Mutations in a nanobody designed against a Thermotogota protein

The target was a dinitrogenase iron-molybdenum cofactor biosynthesis domain-containing protein from Thermotogota.

Target sequence: MKVLVTAEGDTAQASVCGRLARAPYFLIYDTQTEQWTSYANPYQQEHGMGSRFAQFAAQKGVQVVLGAAPGPNAKAALDTLGIKFALATGVTAQEALSQYLATHA

Starting nanobody, numbered sequentially along the chain: QVQLVESGGGLVQAGGSLRLSCAASGRTLGAPYMGWFRQAPGKEREFVAAISLLGKNTYYADSVKGRFTISRDNAKNTVYLQMNSLKPEDTAVYYCAAILFLNPATGTAKVAYWGQGTQVTVSS

Predicted complex (target, then binder):
């Protein structure tokens, strides 16, 4: 399973970003390998980010997104692609992931 | 609040076995690695073994490979170190650790939380 966390930095110790689709980094955790992969958001300042974000997540095989509440466009796109969302704020990316896995393992 | 409590240390003859346990509470379940370090008198604390959050990856210091096995039971929030074929040079205080970063090639680690330690003494 792949879980995406929107973050302020490129490591799992970075804070979850207060913006979902406009976060500077997307961090993807693979539960099969237990490895994080970081991606700088190349579209941070472009319009249409909700749909682009969801398409990016889908292309990476992401099944769950953790972060700040999605805007209407991001939520609609995630729903269309069958990608789950869970709210995570005020924590690091590693903490968000660990809390999610503890309640959904 | 995070606490790591070690148990299972003691005195054992060379060639014997011990099993150490580390009960974790609080947010230590979320650490990317849990592991064991040891410190003999007059020496620096050294890496012994580590296990990843879901238990799919394990790492060992060369000095303990084949003799020690790390495992975890996430339902009990507990990490174990099975120590077999013990030698007098294994005598040390063993510390449980919640590890934020591990370089498995060097054993270098950034540790978030340490346990209090448990003494292991291996007599000849």
């Amino acid at each position: 399973m792949k879980v995406l966390v929107t973050a302020e930095g490129d490591t799992a110790q970075a804070s979850v970003c207060g913006r979902l689709a406009r976060a500077p980094y997307f961090l993807i955790y693979d539960t099969q390998t237990e490895q994080w992969t970081s991606y700088a958001n190349p579209y941070q300042q472009e319009h249409g980010m909700g749909s682009r974000f969801a398409q990016f997540a889908a292309q990476k095989g992401v099944q769950v997104v953790l972060g700040a509440a999605p805007g209407p466009n991001a939520k609609a796109a995630l729903d269309t692609l069958g990608i789950k969302f869970a709210l995570a704020t005020g924590v690091t990316a590693q903490e968000a992931l660990s809390q999610y896995l503890a309640t959904h393992a | 609040q995070v606490q790591l409590v070690e148990s299972g240390g003691g005195l054992v003859q060379a060639g014997g076995s011990l099993r150490l346990s580390c009960a974790a509470s609080g947010r230590t379940l979320g650490a990317p690695y849990m592991g064991w370090f040891r410190q003999a008198p007059g020496k620096e604390r050294e890496f012994v073994a580590a296990i990843s959050l879901l238990g799919k990856n394990t790492y060992y210091a060369d000095s303990v490979k084949g003799r020690f096995t790390i495992s975890r039971d996430n339902a009990k929030n507990t990490v174990y170190l099975q120590m077999n074929s013990l030698k007098p040079e294994d005598t040390a205080v063993y510390y449980c650790a919640a590890i934020l970063f591990l370089n498995p090639a060097t054993g270098t680690a950034k540790v978030a939380y340490w346990g209090q330690g448990t003494q292991v003494t291996v007599s000849s």

All structures and outcomes below were computed rather than measured, and real binding may differ.

(1) The first design carried G30S/K56N/L100S. In CDR1, the G30 backbone had hydrogen-bonded to target Q94 and S98. K56 in CDR2 had rested on target Q32 and E34, bonding to the latter through its backbone, and L100 in CDR3 had grazed target Q13. The calculation strongly disfavored this design relative to the start. No reliable binding arrangement emerged, and no single mutation could be blamed.

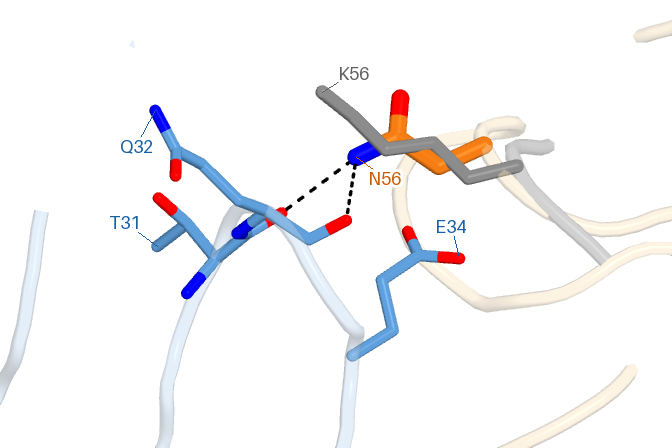
K56N near target T31, Q32 and E34, with the old side chain in gray, the new in orange and target residues in blue. These views use one predicted model apiece and draw its polar contacts as dashes; the description keeps to bonds found in a majority of the models.

(2) L29N replaced a CDR1 leucine that had no lasting contact with the target. It was heavily disfavored, and the nanobody could not be placed with confidence. The contacts did not explain this.

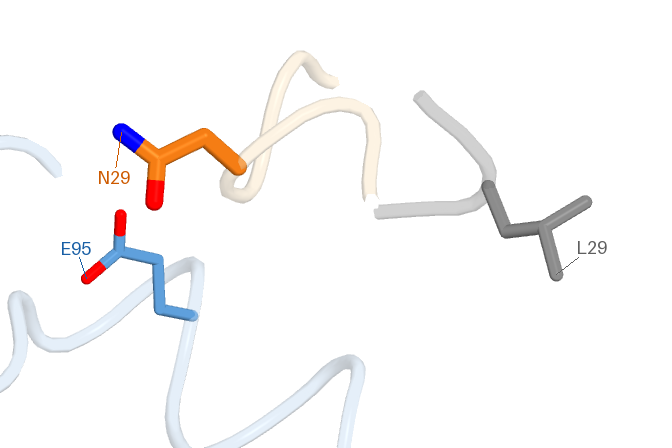
L29N overlaid on the earlier pose, with target E95.

(3) P32L changed a CDR1 proline that had leaned on target Q94. The calculation strongly favored it, making it the best design so far. The pose shifted, and the leucine lay against Q94, L97 and S98 of the target helix. Binder L29 reached target A102, and binder L54 and K56 made new contacts with target Q32, while CDR2 lost some contacts with target T31, T33 and E34. The longer hydrophobic side chain probably covered the helix more fully than proline had.

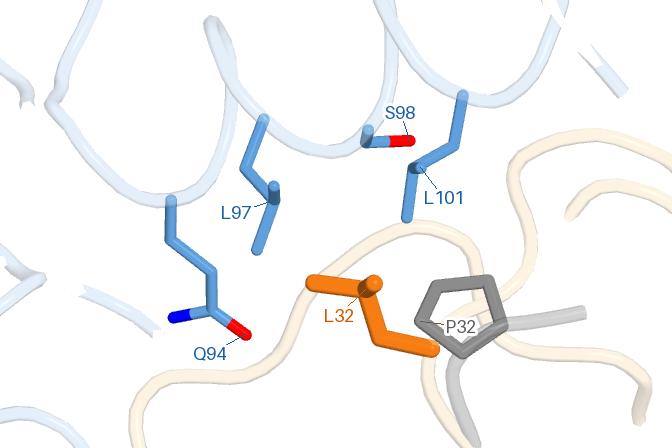
P32L in the new pose, with target Q94, L97, S98 and L101.

(4) Next came R27H/L100V/F101L. R27 in CDR1 and L100 had only brushed target A105 and S98, respectively, whereas F101 in CDR3 had rested against target Q94 and E95. The combination was strongly disfavored and gave no dependable pose. Losing the aromatic ring may have contributed, but that change was not isolated.

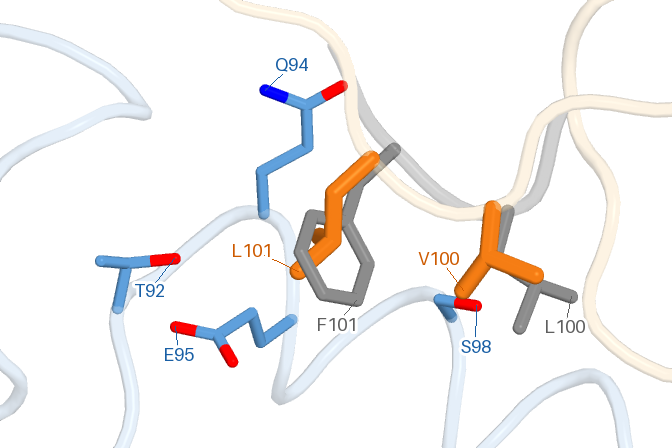
F101L and L100V overlaid on the earlier pose, with target T92, Q94, E95 and S98.

(5) S52T/L53I/L100I/F101I altered two CDR2 residues hydrogen-bonded to target E34, L53 through its backbone, along with the CDR3 pair beside the target helix. The calculation was indifferent, so the P32L design remained the best. T52 kept its bond and also nestled against E34, I53 kept the backbone bond, and I101 still covered target Q94 and E95. Binder Y33 gained a hydrogen bond to Q94. These conservative replacements apparently preserved what mattered, and a ring at binder position 101 was not essential here.

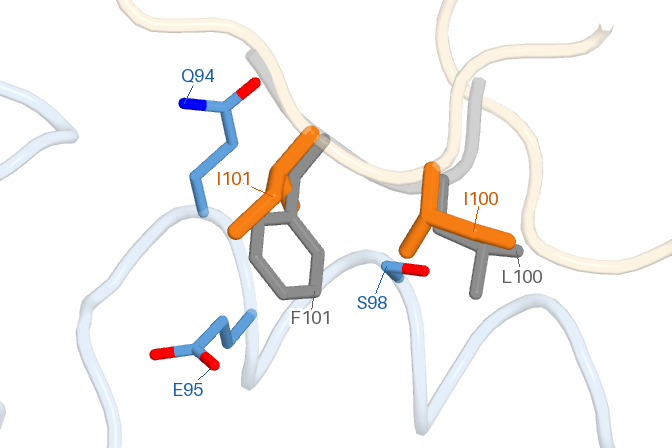
F101I and L100I with target Q94, E95 and S98.

(6) In G30D/L32S/L100F, the glycine had bonded through its backbone to target S98, L32 had covered target Q94, L97 and S98, and L100 had skimmed S98. This design was strongly disfavored and adopted a different pose. D30 lay against target E95, S32 scarcely reached Q94, and F100 met target Q13. Repulsion between the two carboxylates and loss of the leucine's hydrophobic surface were both plausible causes.

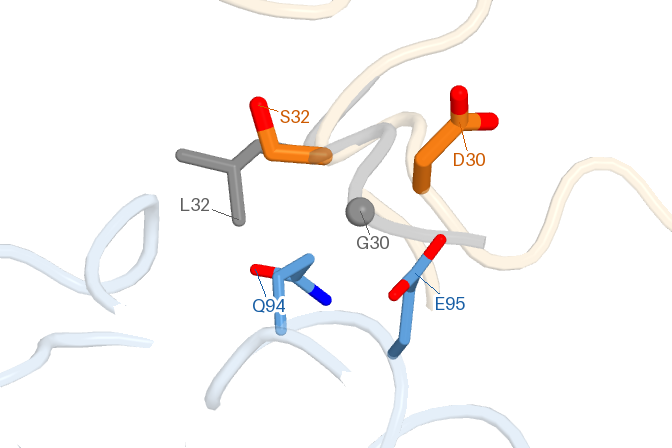
L32S and G30D in the new pose, with target Q94 and E95.

(7) R27N/L29H/G55E replaced L29, which had lain against target A102 and A105, and two residues at the fringe, R27 by target A105 and G55 by target E34. The calculation strongly disfavored it and found no convincing pose. A glutamate beside target E34 may have been repelled, although the CDR1 changes could also have been responsible.

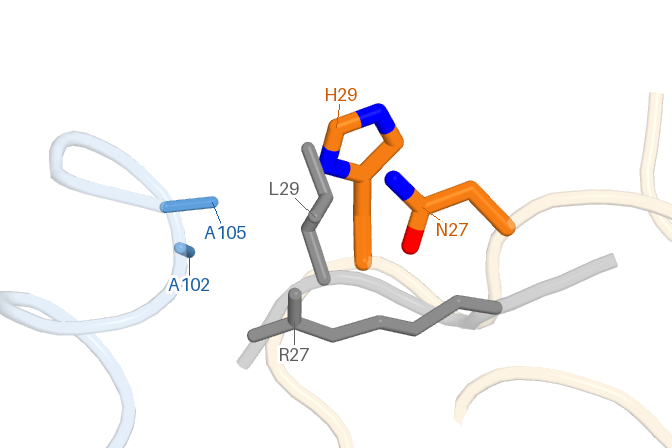
L29H and R27N overlaid on the earlier pose, with target A102 and A105.

(8) R27Y/S52R/L53R/G55R changed the peripheral R27 and put arginines into CDR2, where S52 and the L53 backbone had bonded to target E34 and G55 had grazed it. It was heavily disfavored, with the nanobody's placement left uncertain. Although arginine complements glutamate in charge, so much bulk may have crowded this closely fitted loop.

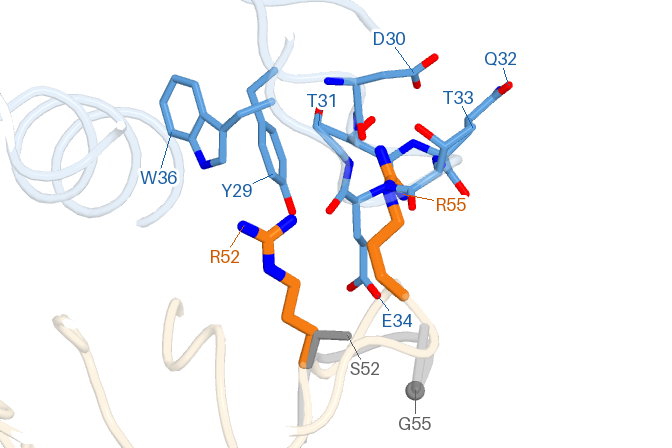
S52R and G55R overlaid on the earlier pose, with target residues Y29 through W36.

(9) L29N was tried in the P32L background, where the leucine touched target A102 and A105. The mutation was strongly disfavored by the calculation. Asparagine retained only the A102 contact. A polar amide is a poorer partner for alanine, but this small change hardly explained so large an effect.

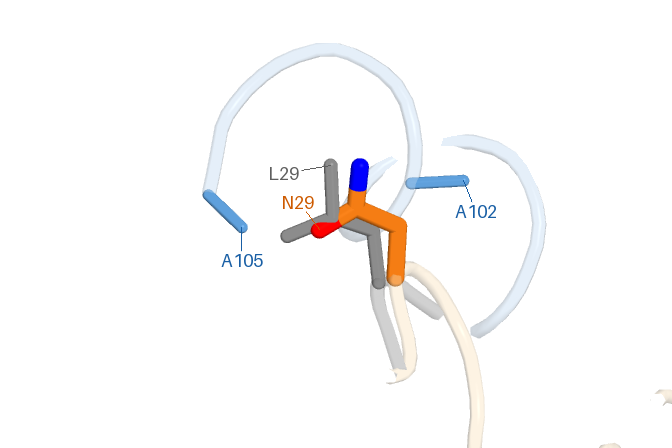
L29N with target A102 and A105.

(10) S52H/L54A/N57K/L102Y altered three CDR2 residues bonded to target E34, with L54 also resting on target Q32, and a CDR3 leucine whose backbone bonded to target Q94. The design was clearly disfavored and bound in another predicted orientation. H52 now bonded to target Y29 and K57 to the target Q32 backbone, A54 touched target T31, and Y102 had no stable partner. The new contacts apparently did not replace the hydrogen bonds lost at E34 and Q94.

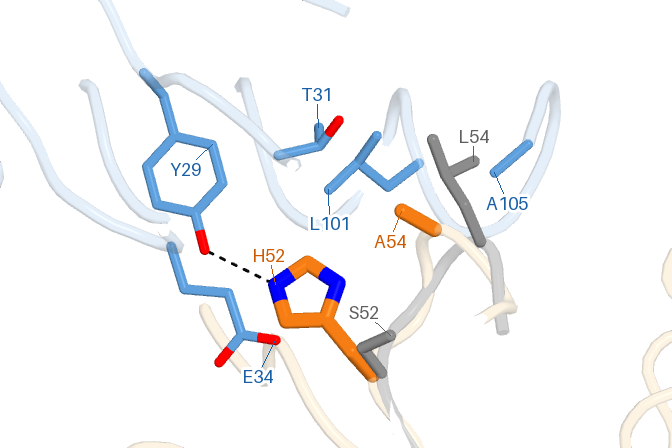
L54A and S52H in the new pose, with target Y29, T31, E34, L101 and A105.

(11) G55Y/N57Y/L102S followed. G55 had sat at the edge of target E34, N57 had bonded to that residue's backbone, and the L102 backbone had bonded to target Q94. The calculation strongly disfavored the set, and no trustworthy complex formed. The tyrosines were perhaps too large for the CDR2 turn, though L102S could not be excluded.

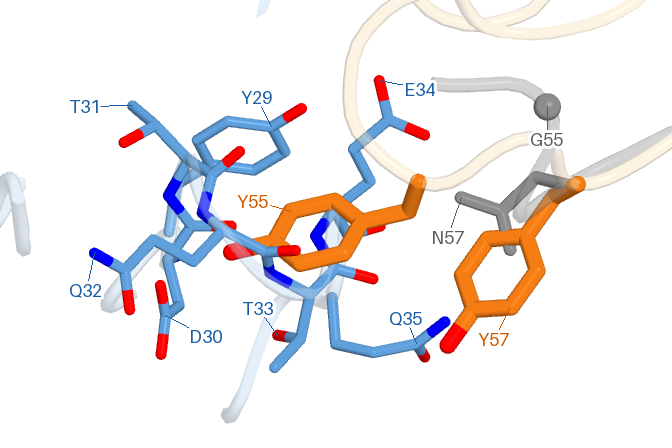
G55Y and N57Y overlaid on the earlier pose, with target residues Y29 through Q35.

(12) L53R/I99L/L100F changed a leucine whose backbone bonded to target E34, a CDR3 isoleucine without a steady contact, and the leucine skimming target S98. It was clearly favored and became the best design so far. R53 kept the backbone bond and reached target L101, F100 settled on target E95, and L99 remained out of contact. Binder F101 moved from E95 to target Q13 and T92, and the binder L102 backbone gained a bond to Q13. A broader CDR3 footprint may have helped, but the mutations shared the credit.

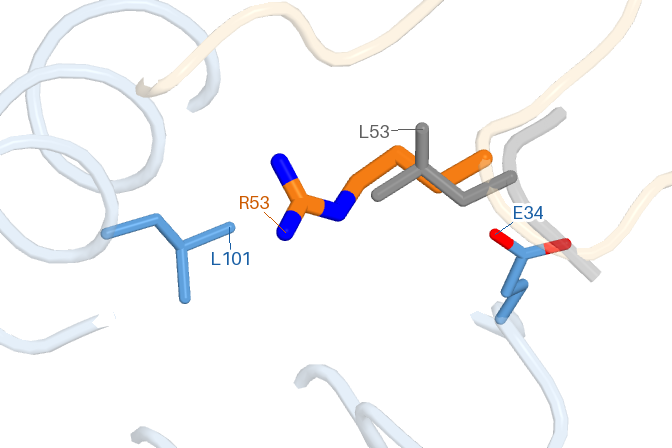
L53R with target E34 and L101.

(13) L29V/G30R/L54Y/F100Q was built on this new design. L29 had brushed target A102 and A105, G30 had bonded to target S98, L54 had contacted target Q32 and E34, and F100 had covered target E95. The result was strongly disfavored. V29 lost contact, R30 bonded to the A102 backbone instead, Y54 held only E34, and Q100 left E95 for a backbone bond to S98. With the binder L102 bond to target Q13 also gone, the recent gains seemed largely undone.

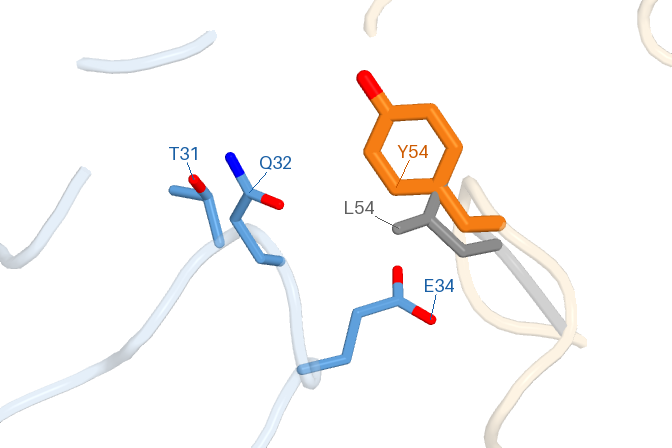
L54Y with target T31, Q32 and E34.

(14) In S52A/K56S/F101L, S52 had bonded to target E34, K56 had engaged target Q32, T33 and E34, and F101 had spanned target Q13, T92 and Q94. The calculation strongly disfavored it. A52 touched E34 but had no hydroxyl to bond with, S56 bonded only to E34, and binder L101 lay on target Q94 and E95. Binder L32 also lost target S98. The smaller side chains probably thinned the interface in several places at once.

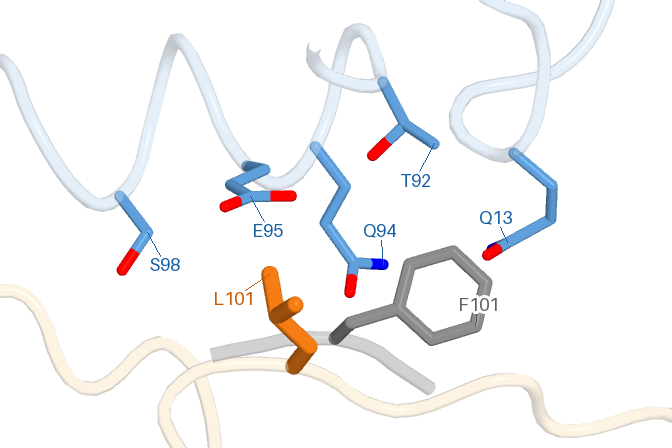
F101L with target Q13, T92, Q94, E95 and S98.

(15) L29N was applied to the best design so far, whose leucine only brushed target A102 and A105. It was neither favored nor disfavored, and was not retained. The asparagine rested on A105. Compared with designs 2 and 9, this suggested that the mutation's effect depended on the surrounding sequence.

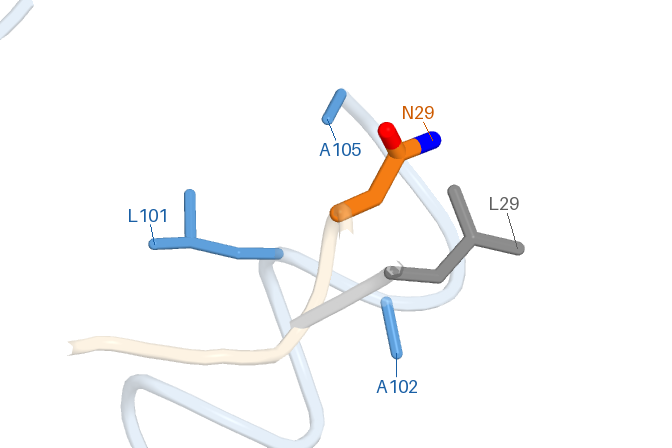
L29N with target L101, A102 and A105.

(16) R53V/N57K/L102H replaced R53, which had contacted target E34 and L101, N57, bonded to the target E34 backbone, and L102, whose backbone bonded to target Q13 and Q94. It was heavily disfavored, and no pose was predicted with assurance. Disturbing the CDR2 and CDR3 attachments together may have been too much.

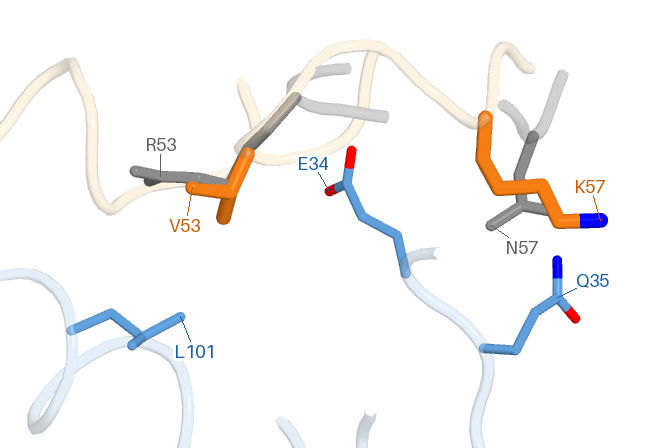
R53V and N57K overlaid on the earlier pose, with target E34, Q35 and L101.

(17) N57H alone changed the asparagine bonded to the target E34 backbone. The calculation clearly disfavored it. Histidine bonded to the backbone of target T33 and E34 and leaned on E34, but binder K56 lost its bond to target Q32. The ring may have fitted the loop less well than the compact amide, despite its extra contacts.

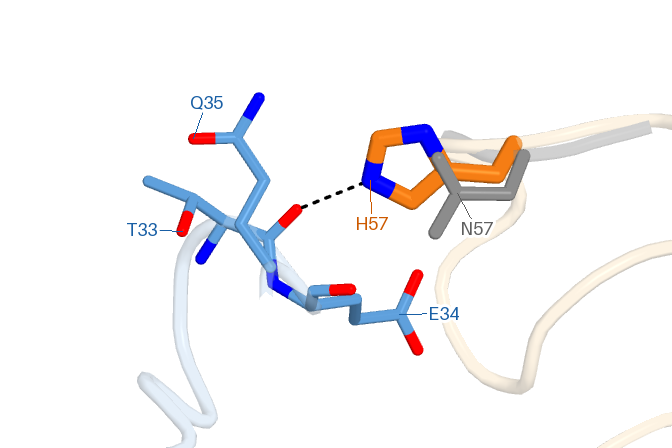
N57H with target T33, E34 and Q35.

(18) L29N/S52T/P104A/V111A changed the leucine near target A102 and A105, the serine bonded to target E34, and two CDR3 residues, P104 grazing target Q13 and V111 without a steady contact. Clearly favored by the calculation, it became the best design so far. N29 rested on A105, T52 both bonded to and lay against E34, and neither new alanine held the target. As in design 5, which shared S52T, binder Y33 gained a bond to target Q94 and binder K56 lost its bond to target Q32. Threonine's added methyl may have improved the fit, but the alanines could have acted through loop shape.

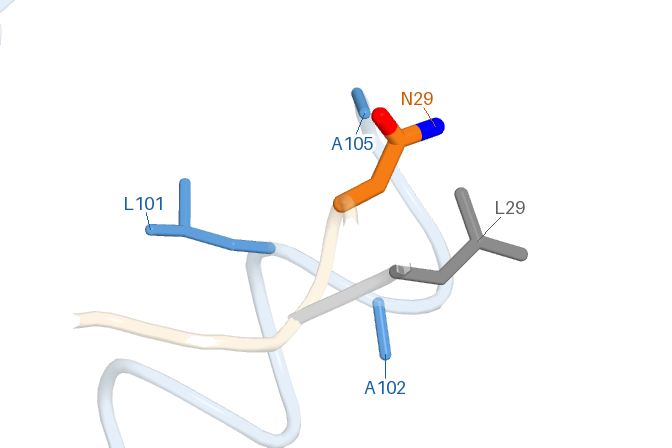
L29N with target L101, A102 and A105.

(19) L32I/N57R/F100H/L102F altered L32 on target Q94, L97 and S98, N57 at the target E34 backbone, F100 on target E95, and L102, backbone-bonded to target Q13 and Q94. The calculation strongly disfavored it. I32 no longer reached S98, R57 turned to target Q35, and H100 only skimmed the helix, while F102 kept the backbone bonds. Poorer helix coverage and the lost bond at binder position 57 were the likely costs.

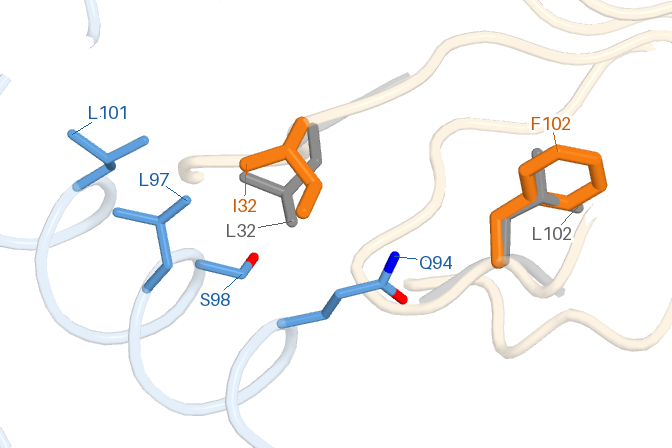
L32I and L102F with target Q94, L97, S98 and L101.

Design 18 was the best overall, strongly favored over the start and with a confidently predicted interface. It carried L29N/P32L/S52T/L53R/I99L/L100F/P104A/V111A.

Final sequence: QVQLVESGGGLVQAGGSLRLSCAASGRTNGALYMGWFRQAPGKEREFVAAITRLGKNTYYADSVKGRFTISRDNAKNTVYLQMNSLKPEDTAVYYCAALFFLNAATGTAKAAYWGQGTQVTVSS

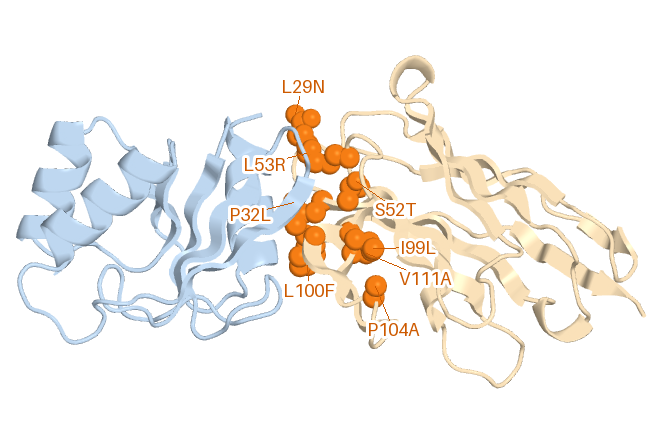
The final complex, with the target in pale blue, the nanobody in pale orange and the mutated side chains as orange spheres.

The predictions favored a binder that held both the target helix from Q94 to S98 and the strand at E34. On the helix, the best-supported choice was leucine at binder position 32, covering target Q94, L97 and S98. Around it, the binder G30 backbone bonded to S98, binder Y33 bonded to Q94, and binder K110 formed a salt bridge with target E95. CDR3 supplied broad hydrophobic side chains, F100 on target E95 and F101 across target Q13, T92 and Q94, while the L102 backbone bonded to Q13 and Q94. At target E34, the predictions favored a small hydroxyl-bearing residue at binder position 52, asparagine at 57, and backbone hydrogen bonds from 53, 54 and 56.

Histidine at binder position 57 was disfavored on its own, and asparagine at 29 was tolerated only in the later backgrounds. The other cautions came from combined mutations and were less certain. The predictions went against acidic residues near target E34 or E95, bulky residues at binder positions 52, 55 and 57, and a small polar residue at 32.